Redesigning a minibinder against ureidoglycolate hydrolase

The target is a bacterial ureidoglycolate hydrolase, with this sequence: MDVKIEPITSNAFAEYGQWIEMPPATEPTIAVPTVNFWKQQALLTAEGELEVGFLNVKKTDMVFEELENHFETQTGLICLSGDWAVGVAAPGDNPPKASDLKAFRIPRGQLVVLHEKCWHTTPYPVEHNESTMLVICKKDFLDEDTVYEKIDEESTLIL

The starting minibinder: MTYDEHKAYIEEVRAIARKVGPNDPQARDLFSLAAKYKRQVKKAERTTDEGERAAINATIAEYHAELKALLADFLRDHS

Predicted structure:
Amino acid sequence: MDVKIEPITSNAFAEYGQWIEMPPATEPTIAVPTVNFWKQQALLTAEGELEVGFLNVKKTDMVFEELENHFETQTGLICLSGDWAVGVAAPGDNPPKASDLKAFRIPRGQLVVLHEKCWHTTPYPVEHNESTMLVICKKDFLDEDTVYEKIDEESTLIL
Amino acid sequence: MTYDEHKAYIEEVRAIARKVGPNDPQARDLFSLAAKYKRQVKKAERTTDEGERAAINATIAEYHAELKALLADFLRDHS
Repeated sequence: MDVKIEPITSNAFAEYGQWIEMPPATEPTIAVPTVNFWKQQALLTAEGELEVGFLNVKKTDMVFEELENHFETQTGLICLSGDWAVGVAAPGDNPPKASDLKAFRIPRGQLVVLHEKCWHTTPYPVEHNESTMLVICKKDFLDEDTVYEKIDEESTLIL
Repeated sequence: MTYDEHKAYIEEVRAIARKVGPNDPQARDLFSLAAKYKRQVKKAERTTDEGERAAINATIAEYHAELKALLADFLRDHS
């Protein structure tokens, strides 16, 4: 299934999670000549500690046959080095069909917070051959709260 | 098995898989199946409807059998 990558918007992404622009469209909470700070752009909740991880991803043809899910944590994602794309499907207990997939391009430095149970692909760099991303999830999510499921057909995110 | 015994088994399997780590495809599959299994155990614990809980218990039994089989393959391949 070919899945068209769309520019991210808050309305289009709301089913899958939050998108926080950089800079945010709202006024800063603190604004002084050398500092702008926007408080509480996202609130992540987890039982216990949150884990911060680094993910280094290489540019690929964006071909996949499985999705991942985290049932007990939101997933914070931000790319430090460039724009990236992700395939997503609605939060749910069961893996989606390929026909239910949506794909979004997220600008560098902007934050995505996926809802709990949101099915998603690996993040894909779209500009650089290699990109570094920060990931924020519940502690030990990789061992304890990561589920992989095959989709009904191999799919590709298309620029 | 009690729900606590299911949870203890899940943690035993996770400990075994963790020694090899998530880069190993079989360890990754053990972690994924263990997560699905534990989620169903927790769901059964909070379910009060007898018919609904019976269906969840059937799923738990299936996941237990699947995890046991997958662990046996894992141990054979990493011996």

All structures and binding effects described here are computer predictions, not measurements.

The first round changed binder Arg28 to Gln and Phe31 to Leu, and predicted affinity fell sharply. In the starting design, these residues on the second helix gripped the target: Arg28 formed a salt bridge with its Glu66 and lay against Tyr148, while Phe31 rested on Asp143. The variant could not be placed reliably, perhaps because it gave up both a charge and a broad ring.

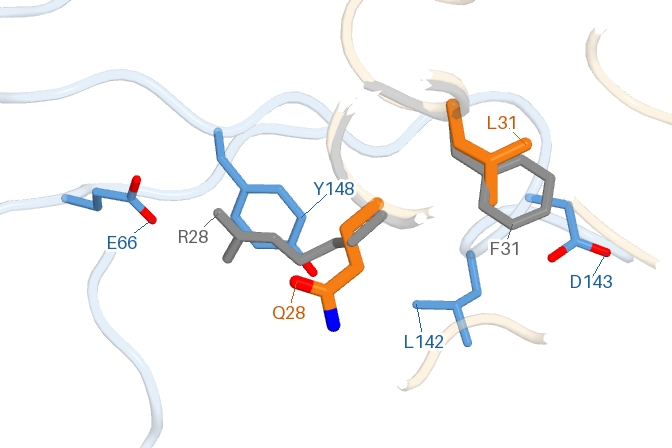
Binder Arg28 to Gln and Phe31 to Leu near target Glu66, Asp143 and Tyr148, with old side chains gray, new ones orange and target residues blue. The close-ups each come from a single predicted structure, whose polar contacts are dashed; the text goes by what most predictions agree on, which may be fewer bonds.

Round two changed Ala35 to His and Arg39 to His, and came out far behind the start in the prediction. Ala35 had only grazed target residues 144 to 147, while Arg39 had touched target Phe71 and paired with Asp93. No dependable complex emerged to show which mutation was responsible.

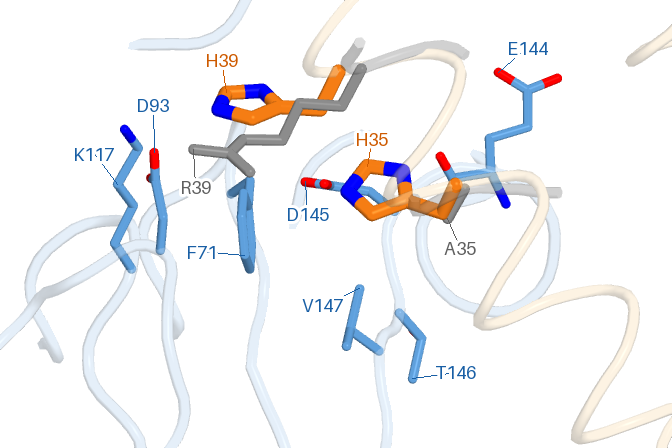
Ala35 to His and Arg39 to His beside target Phe71, Asp93 and residues 144 to 147.

Arg18 to Tyr, Ser32 to Val and Lys42 to Ser, in round three, ranked far lower, again with an uncertain placement. Arg18 and Lys42 had formed salt bridges with target Asp143 and Glu72, and Ser32 had hydrogen-bonded to the backbone of target Tyr148. The replacements lacked the two charges and the hydroxyl at position 32.

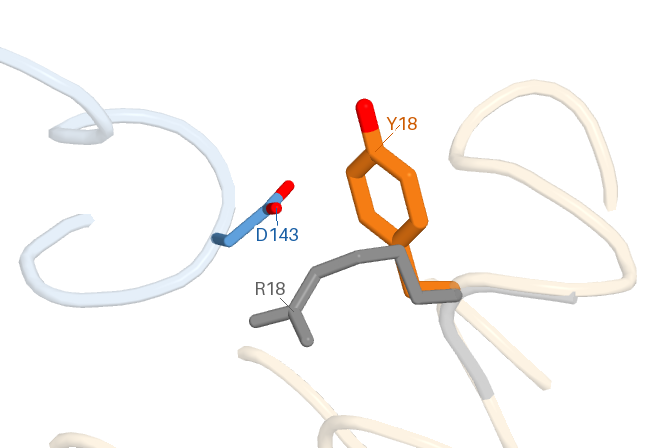
Arg18 to Tyr near target Asp143, with the variant laid onto the earlier design's pose.

Round four tried Phe31 to His and Ala35 to Leu, and predicted affinity held about level. His31 kept a ring against target Asp143 and added a hydrogen bond, while Leu35 reached target Glu144. Binder Arg14 shifted into salt bridges with both acids, but Pro22 lost touch with target Leu142. Gains and losses may have cancelled, and the start remained the running best.

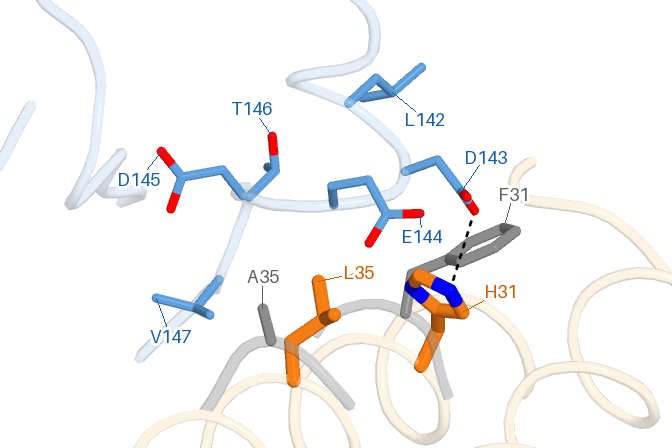
Phe31 to His and Ala35 to Leu along target residues 142 to 147.

With Arg28 to Lys and Phe31 to Asn in round five, predicted affinity dropped steeply and the binding position was unresolved. Lysine preserved the charge facing target Glu66, so charge alone was apparently insufficient when arginine's flat tip and the ring against target Asp143 were both gone.

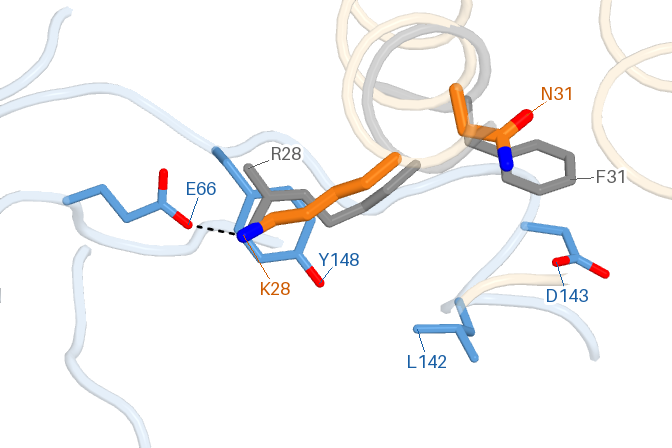
Arg28 to Lys and Phe31 to Asn near target Glu66, Asp143 and Tyr148.

Round six combined Lys36 to Asn with Arg39 to His, and predicted affinity rose. Asn36 stayed against target Val147 and replaced the salt bridge to Glu149 with a hydrogen bond. His39 made the same trade at target Asp93 while keeping contact with Phe71. Binder Gln40 and Lys43 now engaged Asp93 too, and Ala35 settled against target Asp145, so the shorter side chains may have let the helix seat better. This became the running best, and it cast suspicion on His35 in round two.

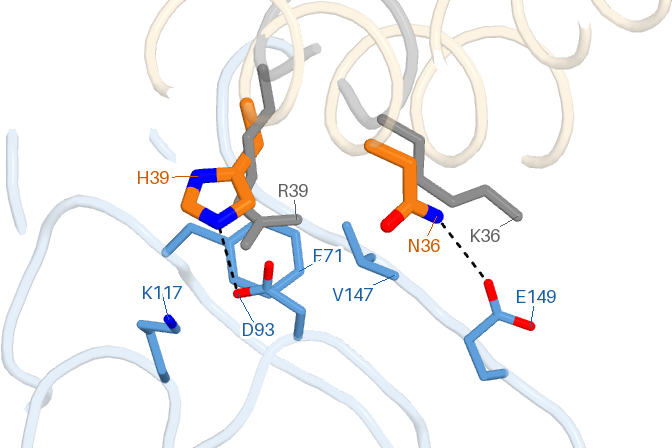
Lys36 to Asn and Arg39 to His with target Phe71, Asp93, Val147 and Glu149.

In round seven, Arg14 to Met, Pro22 to Arg and Arg28 to Gln ranked far below the new running best. Met14, on the first helix, still touched target Glu144 but lost the hydrogen bonds to the target backbone. Gln28 kept target Tyr148 but lost the Glu66 salt bridge, and binder Glu11 came close to the like-charged Glu144. Arg22, in a loop, gained bonds to target Leu142 and Asp143, and binder Lys38 engaged Glu144, but these evidently did not compensate.

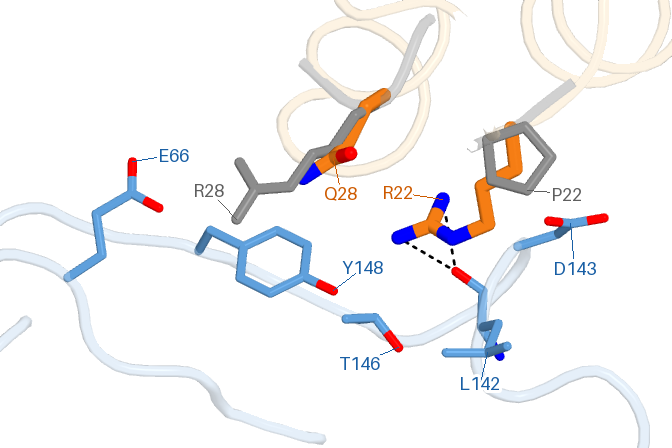
Pro22 to Arg and Arg28 to Gln near target Glu66, Leu142, Asp143 and Tyr148.

Round eight, Arg28 to Lys with Lys43 to His, came out behind in the prediction. Lys28 retained the contacts with target Glu66 and Tyr148. His43 lost the salt bridge to target Asp93, and binder Gln40 let go of it too. That is the visible cost, though lysine may also have been a poorer fit at 28.

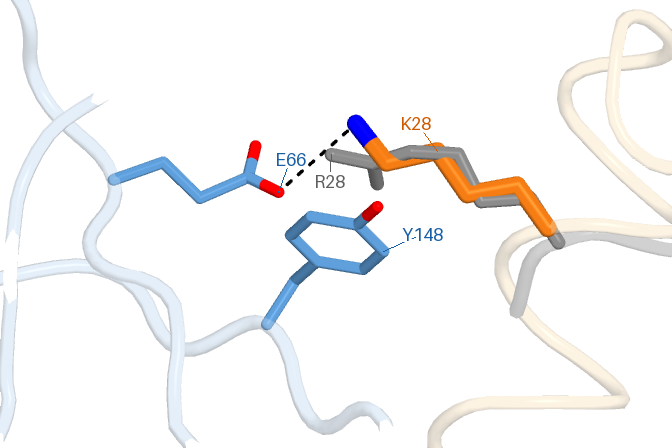
Arg28 to Lys facing target Glu66 and Tyr148.

Asn36 to Arg, His39 to Ile and Lys42 to Asn lowered predicted affinity greatly in round nine. Arg36 restored a salt bridge with target Glu149. However, Ile39 could only lean on target Phe71, having no polar group for Asp93, and Asn42 scarcely reached target Glu72. The contacts of binder Ala35 and Gln40 vanished as well, suggesting that this end of the helix had loosened.

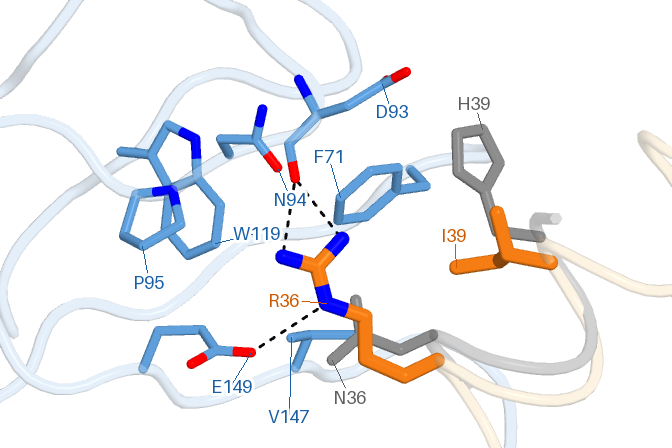
Asn36 to Arg and His39 to Ile near target Phe71, Asp93, Val147 and Glu149.

Round ten changed Gln40 to Ala and Lys42 to Gln, and ranked lower. Ala40 could not hydrogen-bond to target Asp93, and neutral Gln42 only brushed target Glu72. Binder Lys38 took over the Glu72 salt bridge, apparently without covering the losses.

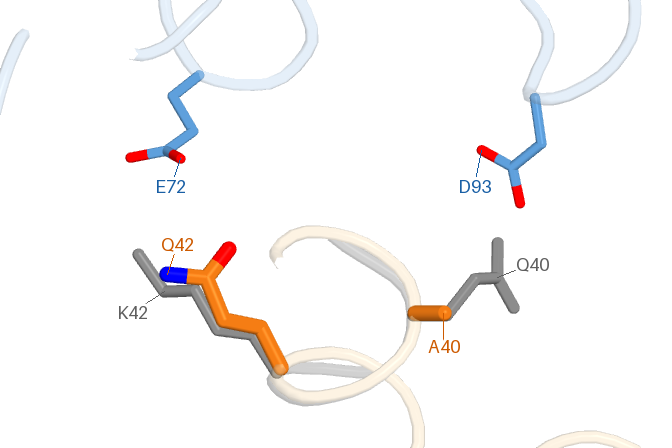
Gln40 to Ala and Lys42 to Gln beside target Glu72 and Asp93.

Round eleven brought Arg18 to Asn, Arg28 to Leu and Phe31 to Met, and fell far behind in the prediction, with no trustworthy binding position. The mutations removed the positive partners of target Asp143 and Glu66, along with the ring over Asp143, probably leaving those acids poorly matched.

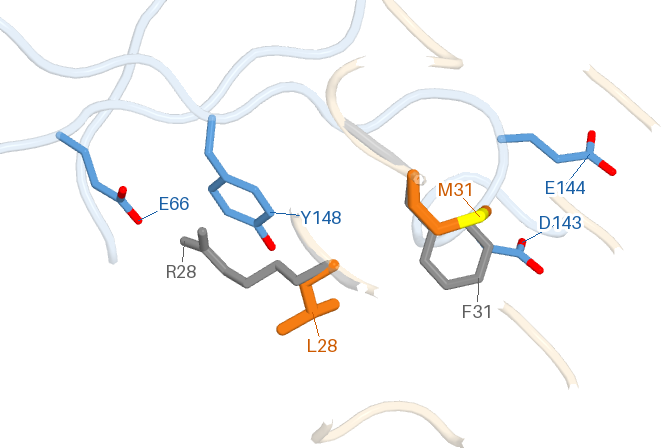
Arg28 to Leu and Phe31 to Met near target Glu66, Asp143 and Tyr148, with the variant laid onto the earlier design's pose.

Arg28 to Phe, Gln40 to Trp and Lys43 to Glu, in round twelve, also ranked far lower and could not be positioned with confidence. Phenylalanine cannot form the salt bridge to target Glu66. Target Asp93, meanwhile, was offered a bulky ring and a negative charge in place of two polar partners, a likely mismatch.

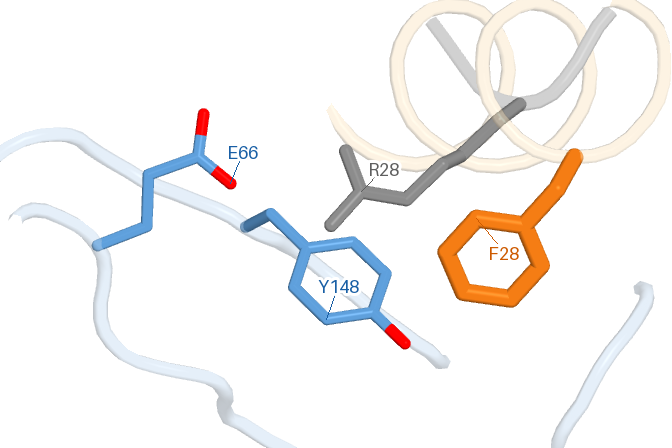
Arg28 to Phe facing target Glu66 and Tyr148.

Round thirteen changed Asn36 to Lys and Ala55 to Glu, and came out ahead in the prediction, becoming the running best. The restored lysine lay along target Val147 and Glu149 and regained the salt bridge to the latter. Position 55, on the third helix, stayed clear of the target, making Lys36 the likelier contributor. That hints that His39 had driven the gain in round six, although neither mutation was tested alone.

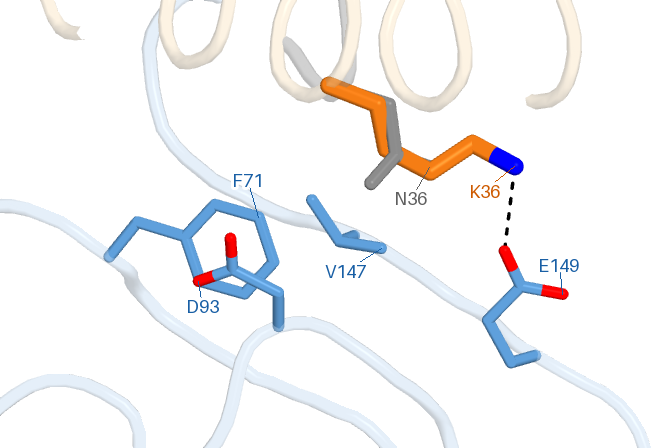
Asn36 to Lys near target Val147 and Glu149.

In round fourteen, Arg18 to Ile and Lys43 to Pro sent predicted affinity far down. The salt bridges to target Asp143 and Asp93 both disappeared, as did the hydrogen bond from binder Gln40, and proline may also have distorted the helix. New bonds from binder Lys38 to target Glu72 and Glu144 did not rescue the variant.

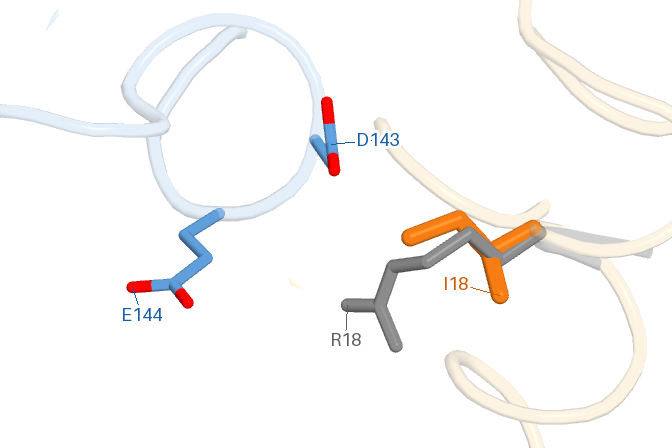
Arg18 to Ile beside target Asp143 and Glu144.

His6 to Met and Ala69 to Arg left predicted affinity essentially unchanged in round fifteen. Neither position, on the first and third helices respectively, made lasting contact with the target before or after. The mutations were not kept.

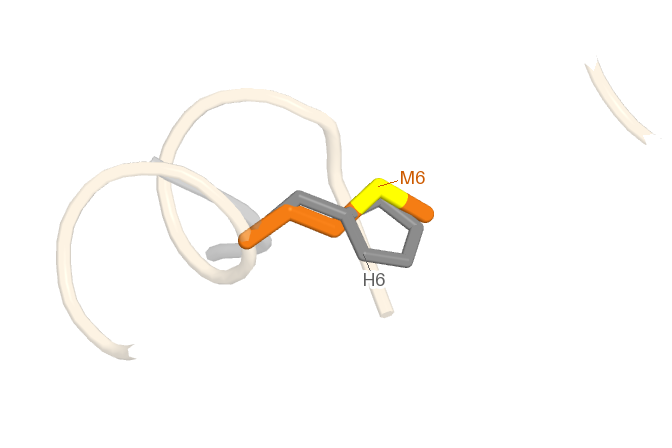
His6 to Met, with no target residue close enough to be drawn.

Round sixteen introduced Pro22 to Leu, Ala34 to Leu and Phe74 to Leu, and predicted affinity rose. Where Pro22 had touched only target Leu142, Leu22 also covered Asp143, extending a nonpolar contact. Binder Lys38 engaged target Glu72 and the Glu144 backbone, while Arg14 lost its bond to that backbone. Leu34 and Leu74 stayed off the target but could have adjusted the helices, so the credit cannot be assigned. All three entered the running best.

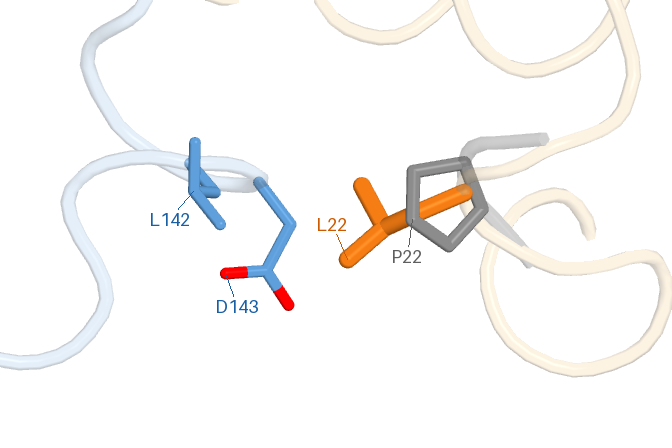
Pro22 to Leu against target Leu142 and Asp143.

Round seventeen, Lys36 to Arg with His39 to Gln, ranked lower. Arg36 reproduced lysine's contacts with target Val147 and Glu149. Gln39 still touched target Phe71 but turned its hydrogen bond from Asp93 to Glu72, and binder Lys43 lost its Asp93 salt bridge. Leaving Asp93 underserved was a plausible cause.

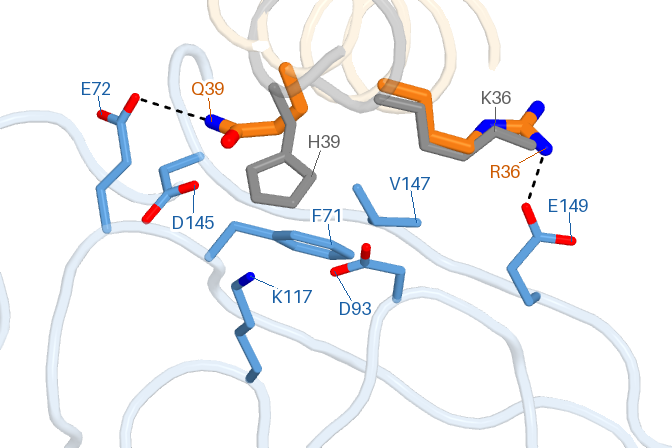
Lys36 to Arg and His39 to Gln near target Phe71, Glu72, Asp93 and Glu149.

The best design overall came from round sixteen. It ranked far above the start, with a confidently predicted interface, and carried Pro22 to Leu, Ala34 to Leu, Arg39 to His, Ala55 to Glu and Phe74 to Leu.

Its sequence: MTYDEHKAYIEEVRAIARKVGLNDPQARDLFSLLAKYKHQVKKAERTTDEGERAEINATIAEYHAELKALLADLLRDHS

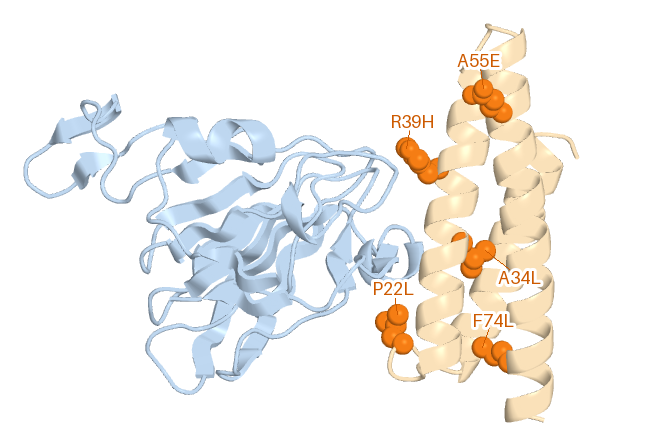
The final complex, with the target pale blue, the binder pale orange and side chains that differ from the start as orange spheres.

The predictions favor a positively charged binder face matched to this target's acids. Binder Arg18 pairs with target Asp143 and Glu144, Arg28 with Glu66, Lys36 with Glu149, Lys38 and Lys42 with Glu72, and Lys43 with Asp93. Binder Arg14 and Ser32 supply hydrogen bonds to the target backbone at Asp143 and Tyr148.

Between the charges, the predictions favor histidine at binder position 39, touching target Phe71 while bonding to Asp93. They also favor a ring at 31 over target Asp143, leucine at 22 against target Leu142, and alanine at 35, where leucine appeared tolerable too.

The changes to avoid are those that remove positive charge at binder positions 18, 28, 42 or 43, or strip target Asp93 of its partners. Every variant that replaced Arg28 ranked lower, even with lysine. Since mutations always came in groups, these preferences remain inferences from the predicted pattern.